# A nanobody against a putative Leptonema lipoprotein

The site on this putative lipoprotein from Leptonema is largely helical, with nonpolar side chains lying among charged ones. A binder has to cover the greasy surface without stripping water from polar groups that it cannot pair. All structures and outcomes here are model predictions, and none was measured.

Target sequence: MARILVLAILTLLFTACHDPVEQKCLKICDKVVQCAASDQGAELQTRVRISCMDGCTIHQADILECYNENMECETLGKCMFNAIMSQY

Starting nanobody: QVQLVESGGGSVQAGGSLRLSCAASGNISSFFLMGWFRQGPGKEREGVASIVINFKVTYYTDSVKGRFTISQDNAKNTIYLQMNSLKPEDTAMYFCAGALVLTGPVFLPETYEYWGRGTQVTVSS

Folding the sequences together gives this model.
């Protein structure tokens, strides 16, 4: 009981404080939401962000090879979906 | 709920062209992904072309690449399928489909939540 709880707490603290993959994907996915759903309500924006985070965390290495924070939406789309589509 | 309505189907001789339209009753910018599927007699529904709406990234099956073009017109809440150099094997019921988020392969029907009723395309020899 105590060992399992300690491991769960350590995992949560590590993930919340020092997850550079998650932090980079959060920034990338904020831009994806701007391109795909900026004029939509909060519920759809949240669904787009969650879907983006799932794809980004799995494929981050491939996405980072092409990603640039100044990308236009079309170029960002090619970068993201070439990487994510290799999974499908 | 958004409804999708296809139009532009019909009969044409081989080598001819048709343009299919898919009008959405709501804002197509709500869709992350839209696409065209087709189903011939006694065959399974297969993907034809897809577009990632706000990124304008397009995908085509090999059998239509270079002959078909998917496009969007946000002002008319419509996507199009321009079909050139039509062949008898393109004969099928064509369906428009839409998905609010990307959850699977673009040519897998289960990826799409919204479907039109279809428009028939018949290509005679």
């Amino acid at each position: 009981m105590a060992r399992i709880l300690v491991l769960a707490i350590l995992t949560l603290l590590f993930t919340a404080c020092h997850d550079p993959v998650e932090q980079k994907c959060l920034k990338i996915c904020d831009k994806v939401v701007q391109c795909a759903a900026s004029d939509q309500g909060a519920e759809l924006q949240t669904r787009v962000r969650i879907s983006c985070m799932d794809g980004c965390t799995i494929h981050q290495a491939d996405i980072l090879e092409c990603y640039n924070e100044n990308m236009e939406c079309e170029t960002l789309g090619k970068c993201m979906f070439n990487a994510i589509m290799s999974q499908y | 709920q958004v409804q999708l309505v296809e139009s532009g189907g019909g009969s044409v001789q081989a080598g001819g062209s048709l343009r299919l339209s898919c009008a959405a009753s709501g804002n197509i910018s709500s869709f992350f992904l839209m696409g065209w599927f087709r189903q011939g007699p006694g065959k399974e529904r297969e993907g034809v072309a897809s577009i990632v709406i706000n990124f304008k990234v397009t995908y085509y099956t090999d059998s239509v690449k270079g002959r078909f073009t998917i496009s969007q017109d946000n002002a008319k809440n419509t996507i199009y399928l321009q079909m050139n150099s039509l062949k008898p094997e393109d004969t099928a019921m064509y369906f428009c489909a839409g998905a609010l988020v990307l959850t699977g392969p673009v040519f897998l029907p289960e990826t799409y939540e919204y479907w039109g009723r279809g428009t028939q395309v018949t290509v005679s020899s």

Numbering runs sequentially along each chain, with no antibody scheme. At the start, the nanobody's CDR2 set Phe55 among target Val32, Cys35, Ala36, Leu76 and their neighbours, while CDR3 reached target Arg47, Ser51 and Met85. Replacements always refer to the binder.

1. S30A with F107D was predicted to help binding greatly. In CDR1, Ser30 had hydrogen-bonded to target Gln40, whereas Ala30 only grazed target Leu44 and Val48. The pose shifted: binder Asn27 took over Gln40, and Phe55 reached target Met80. Position 107 in CDR3 had no steady contact either way. Neither replacement could be credited alone, and both entered the running best.

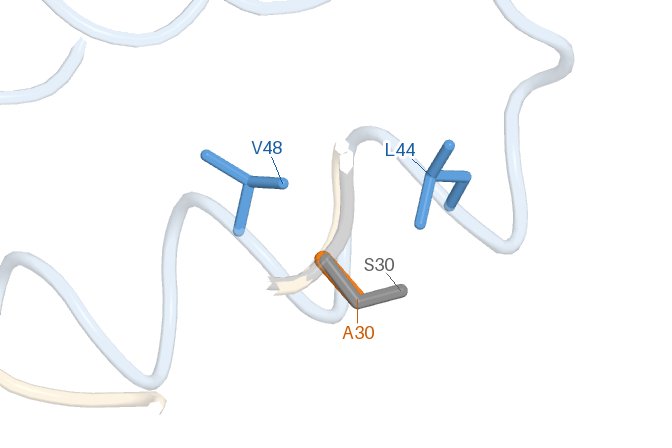
S30A near target Leu44 and Val48, with the old binder laid onto the new pose (old side chain gray, new one orange, target residues blue). In every panel, a dashed line is a polar contact in that particular model; the discussion ignores those that don't recur across predictions.

2. L33V with V57T was computed to bind far worse than the running best. Leu33 in CDR1 had no steady target contact, while Val57 in CDR2 lay against target Gly77, Lys78 and Phe81. The mutant could not be placed reliably. Shrinking residue 33 may have unsettled the loop, but the two effects were not separated.

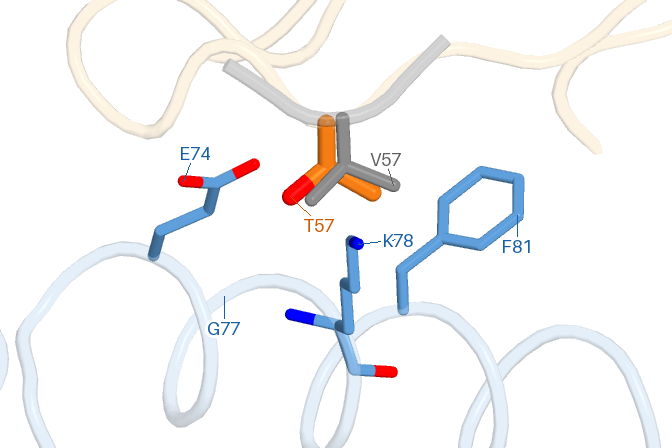
V57T beside target Glu74, Gly77, Lys78 and Phe81.

3. For S29G with V106S, the prediction was a large loss of affinity. Ser29 had only brushed the target, but Val106 had rested on target Phe81 and Met85. No dependable complex emerged. Serine would cover that nonpolar pair poorly, and glycine could have loosened CDR1.

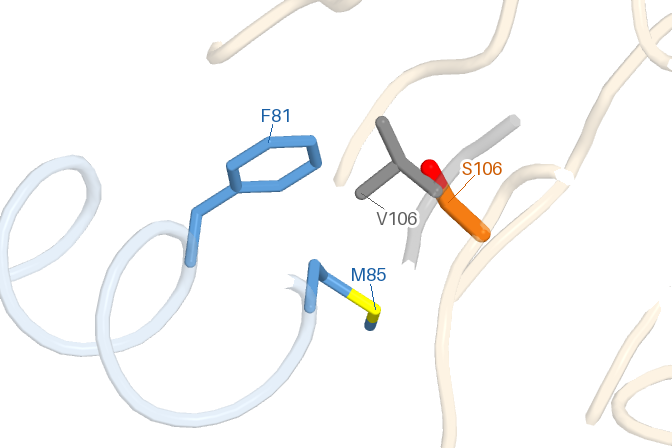
V106S beside target Phe81 and Met85.

4. The N54K mutant was modelled as binding far worse. Asn54 in CDR2 had touched target Ala36 and hydrogen-bonded to its backbone. With lysine, the binding mode became uncertain, perhaps because the longer side chain could not reproduce that short-range bond in this setting.

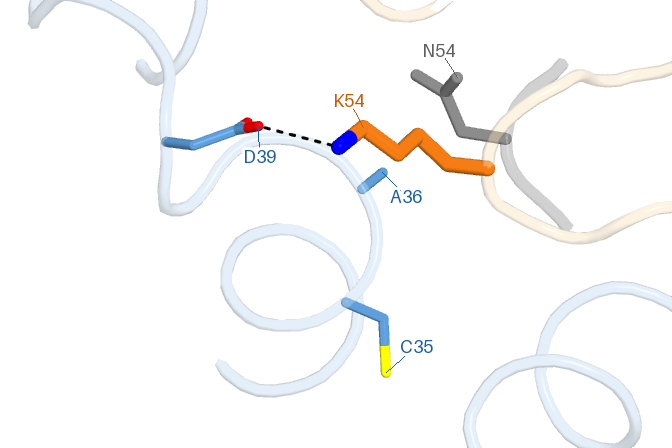
N54K near target Cys35, Ala36 and Asp39.

5. V101N with D107W was expected to hinder binding severely. Val101 in CDR3 had lain against target Ser51 and Asp54, while Asp107 had no regular partner. No convincing pose was found. Burying an amide or introducing a bulky indole could each have disturbed the loop.

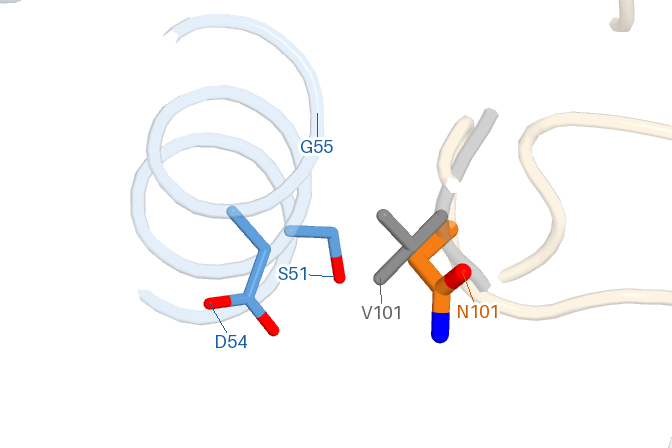
V101N near target Ser51, Asp54 and Gly55.

6. V57F with V106L fell far below the running best in predicted binding. Both valines had touched target Phe81, and the mutant found no settled position. The replacements were still nonpolar but larger, so crowding around that ring was a plausible cause.

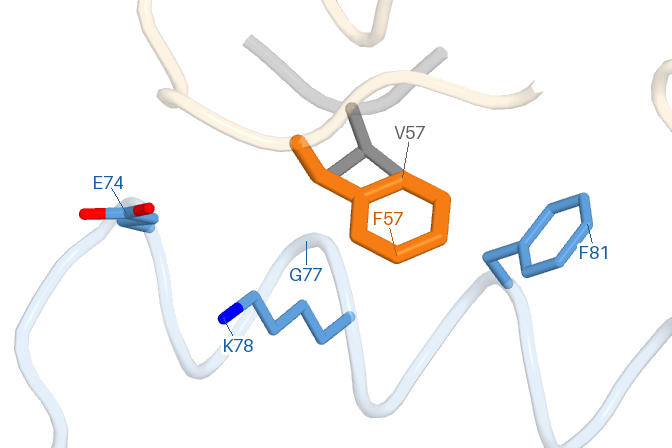
V57F beside target Glu74, Gly77, Lys78 and Phe81.

7. N54K, V57T and T103S together brought a steep predicted drop in affinity, with no trustworthy pose. They put at risk the Asn54 bond to target Ala36, the Val57 packing, and a hydrogen bond from the Thr103 backbone to target Tyr88. N54K alone had already done comparable damage, so this said little about the other two.

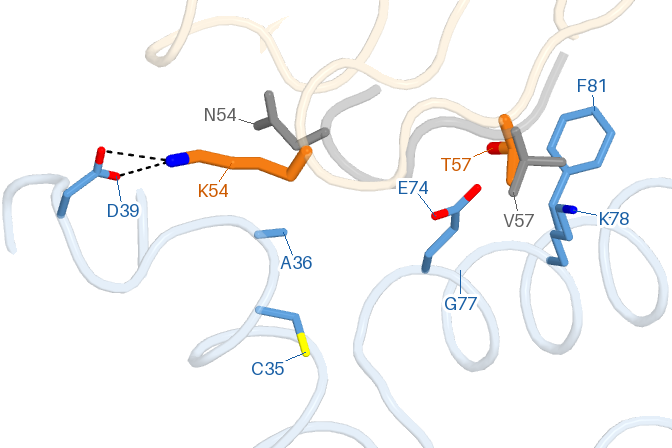
V57T and N54K with target Cys35, Ala36, Asp39, Glu74, Gly77, Lys78 and Phe81.

8. The mutant carrying A30S and T103S was modelled as binding much worse, and its placement was unreliable. It restored the original serine near target Leu44 and Val48, where a hydroxyl may have been unwelcome. It also removed a methyl from the CDR3 residue whose backbone had held target Tyr88.

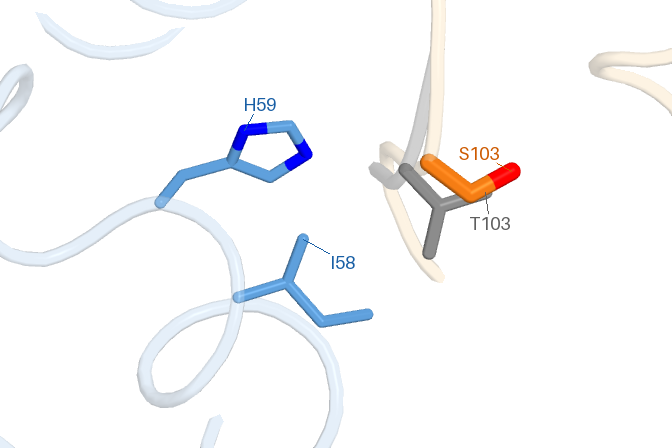
T103S near target Ile58 and His59, with the mutant laid onto the earlier design's pose.

9. S29R, V57T and T103S were together predicted to hinder binding greatly. Arginine added length and charge where Ser29 had skimmed target Ala36 and Gln40, while the other replacements altered residues contacting target Phe81 and Tyr88. Without a credible complex, the loss could not be assigned.

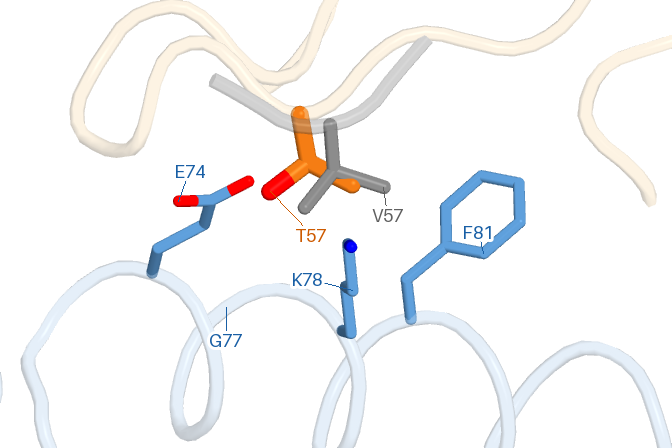
V57T beside target Glu74, Gly77, Lys78 and Phe81.

10. T103S alone was predicted to bind worse than the running best. The backbone bond to target Tyr88 disappeared and Ser103 kept no steady contact, although the binder's Leu100 backbone gained a bond to target Ser51. Threonine's branched side chain may have helped shape the loop. This loss was milder than in mutants 8 and 9, suggesting that their other replacements added harm.

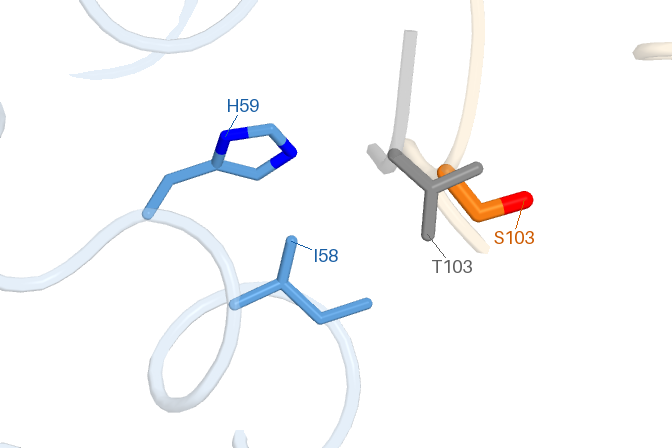
T103S near target Ile58 and His59.

11. For F32L, F55L and K56G, the computed outcome was a large loss of affinity. Binder Phe55 had touched target Val32, Cys35, Ala36, Leu76, Gly77 and Met80, whereas binder Phe32 and Lys56 had made little contact. The mutant had no well-defined pose. Leucine may have underfilled the Phe55 site, though the accompanying replacements could also have loosened the loops.

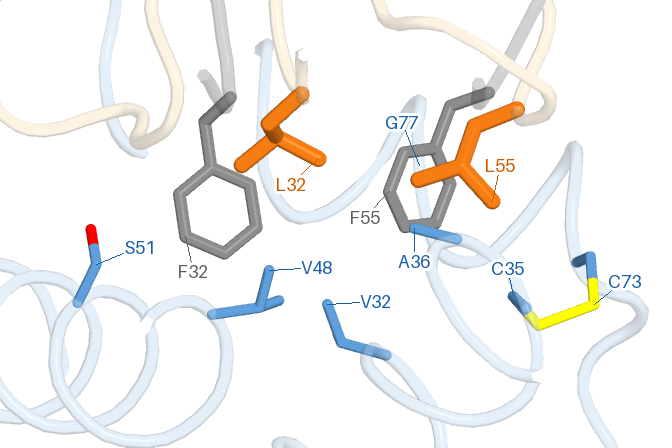
F55L and F32L among target Val32, Cys35, Ala36, Val48, Ser51, Cys73 and Gly77.

12. The mutant combining S29R, V52L and V57T was modelled as binding better. Arg29 formed a salt bridge with target Asp39 and hydrogen-bonded to the target's Ala36 backbone. Leu52 lay against target Gly77 and Phe81, where valine had only grazed the ring. Thr57 kept valine's packing and added a hydrogen bond to the target's Lys78 backbone. Meanwhile, binder Asn54 lost its bond to Ala36. S29R and V57T had also appeared in mutant 9, so adding Leu52, keeping Thr103, or both apparently made the difference. All three replacements were carried forward.

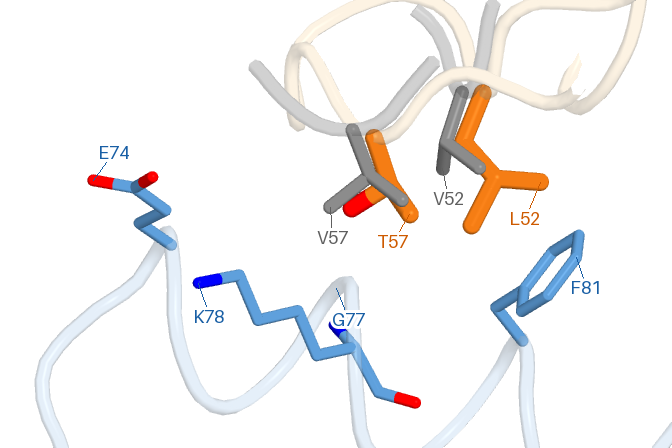
V57T and V52L beside target Glu74, Gly77, Lys78 and Phe81.

13. F55Y with T103L was expected to hinder binding badly. Tyr55 gained target Cys73 but lost Val32, Ala36 and Met80, as though its hydroxyl suited this nonpolar site poorly. Thr103 had by now lain on target Ile58, its backbone bonded to target His59. Leu103 gave up both for target Asp54 and Gly55. Either change could have been costly.

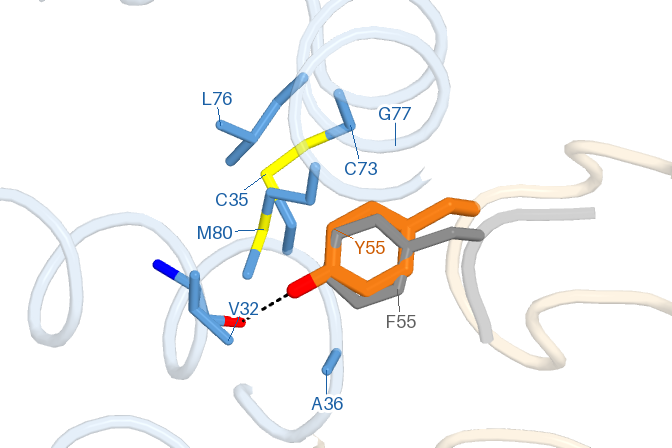
F55Y among target Val32, Cys35, Ala36, Cys73, Leu76, Gly77 and Met80.

14. L100F, L102Y and T103I together were computed to bind far worse than the running best. Phe100 kept the backbone bond to target Ser51, and Tyr102 added target Met80 to its Ile84 contact. However, positions 102 and 103 both lost backbone bonds to target His59, and binder Val106 left target Met85. The extra bulk probably displaced CDR3.

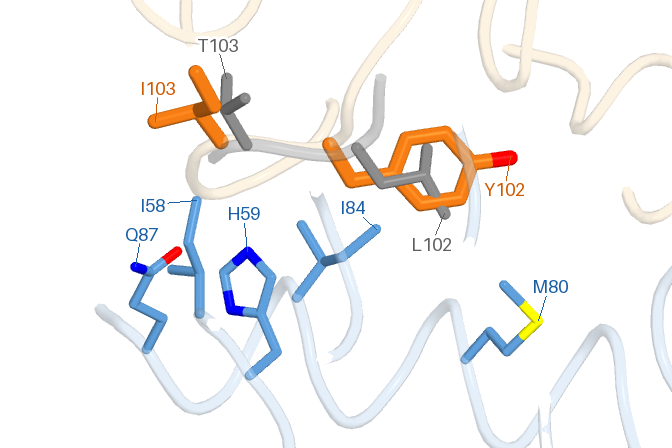
L102Y and T103I near target Ile58, His59, Met80, Ile84 and Gln87.

15. N54K, on the current background, gave a predicted gain of affinity and was kept. Lys54 stayed against target Ala36 and joined Arg29 in pairing with target Asp39. Binder Phe32 gained target Ala36 and Met80, while Arg29 lost its Ala36 bond. Unlike in mutant 4, Asn54 had no hydrogen bond left to forfeit, which may explain why the same replacement reversed its effect.

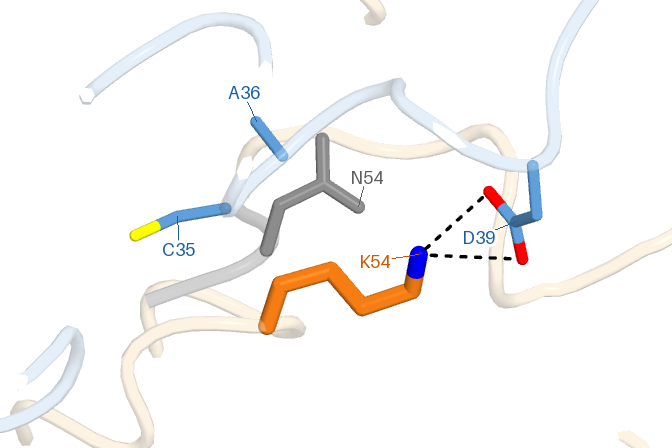
N54K near target Cys35, Ala36 and Asp39.

16. The mutant with R29Q, T57I and Y59Q was modelled as binding far worse, and no reliable complex formed. The replacements removed the charge that Arg29 offered target Asp39, the hydroxyl that Thr57 offered the target's Lys78 backbone, and the Tyr59 ring covering target Phe81 and Met85. Any of these losses could have mattered, and the running best stood.

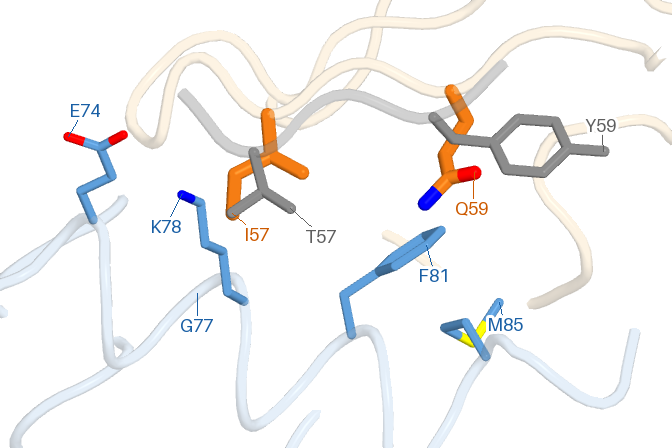
T57I and Y59Q beside target Glu74, Gly77, Lys78, Phe81 and Met85.

Mutant 15 was the best overall, carrying S29R, S30A, V52L, N54K, V57T and F107D. It had a confidently modelled interface and was predicted to bind far better than the start.

Final nanobody: QVQLVESGGGSVQAGGSLRLSCAASGNIRAFFLMGWFRQGPGKEREGVASILIKFKTTYYTDSVKGRFTISQDNAKNTIYLQMNSLKPEDTAMYFCAGALVLTGPVDLPETYEYWGRGTQVTVSS

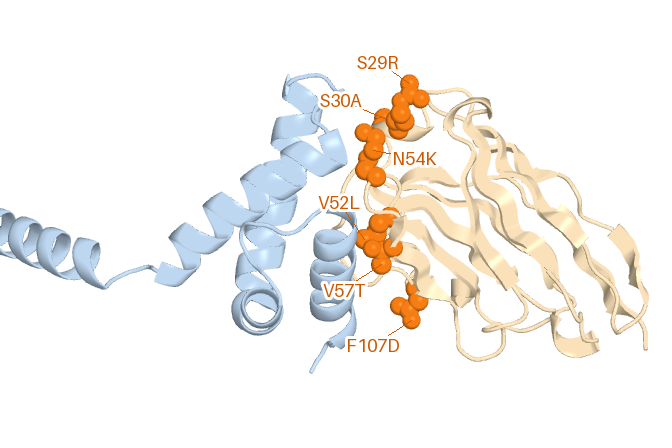
The final complex, with the target pale blue, the binder pale orange, and side chains that differ from the start as orange spheres.

The predictions favored a nonpolar centre with paired charges around it. On the binder, Phe55 and Phe32 covered the patch around target Ala36 and Met80, Leu52 met target Gly77, and Tyr59 and Val106 covered target Phe81 and Met85. Leu100, Val101 and Leu102 spanned target Arg47, Val48, Ser51 and Ile84. Positive side chains at 29 and 54 suited target Asp39, while binder Lys56 and Glu113 paired with target Glu74 and Arg47. Threonine at 57 combined compact packing with a bond to the target backbone.

The predictions also favored keeping Thr103, although it had no steady contact in the final model. They argued against replacing Phe55, enlarging CDR3 side chains, or putting polar groups at 101 and 106, though that evidence came from combined replacements. Lysine at 54 was favored only after the changes at 29, 52 and 57, so a replacement is best judged together with its neighbours.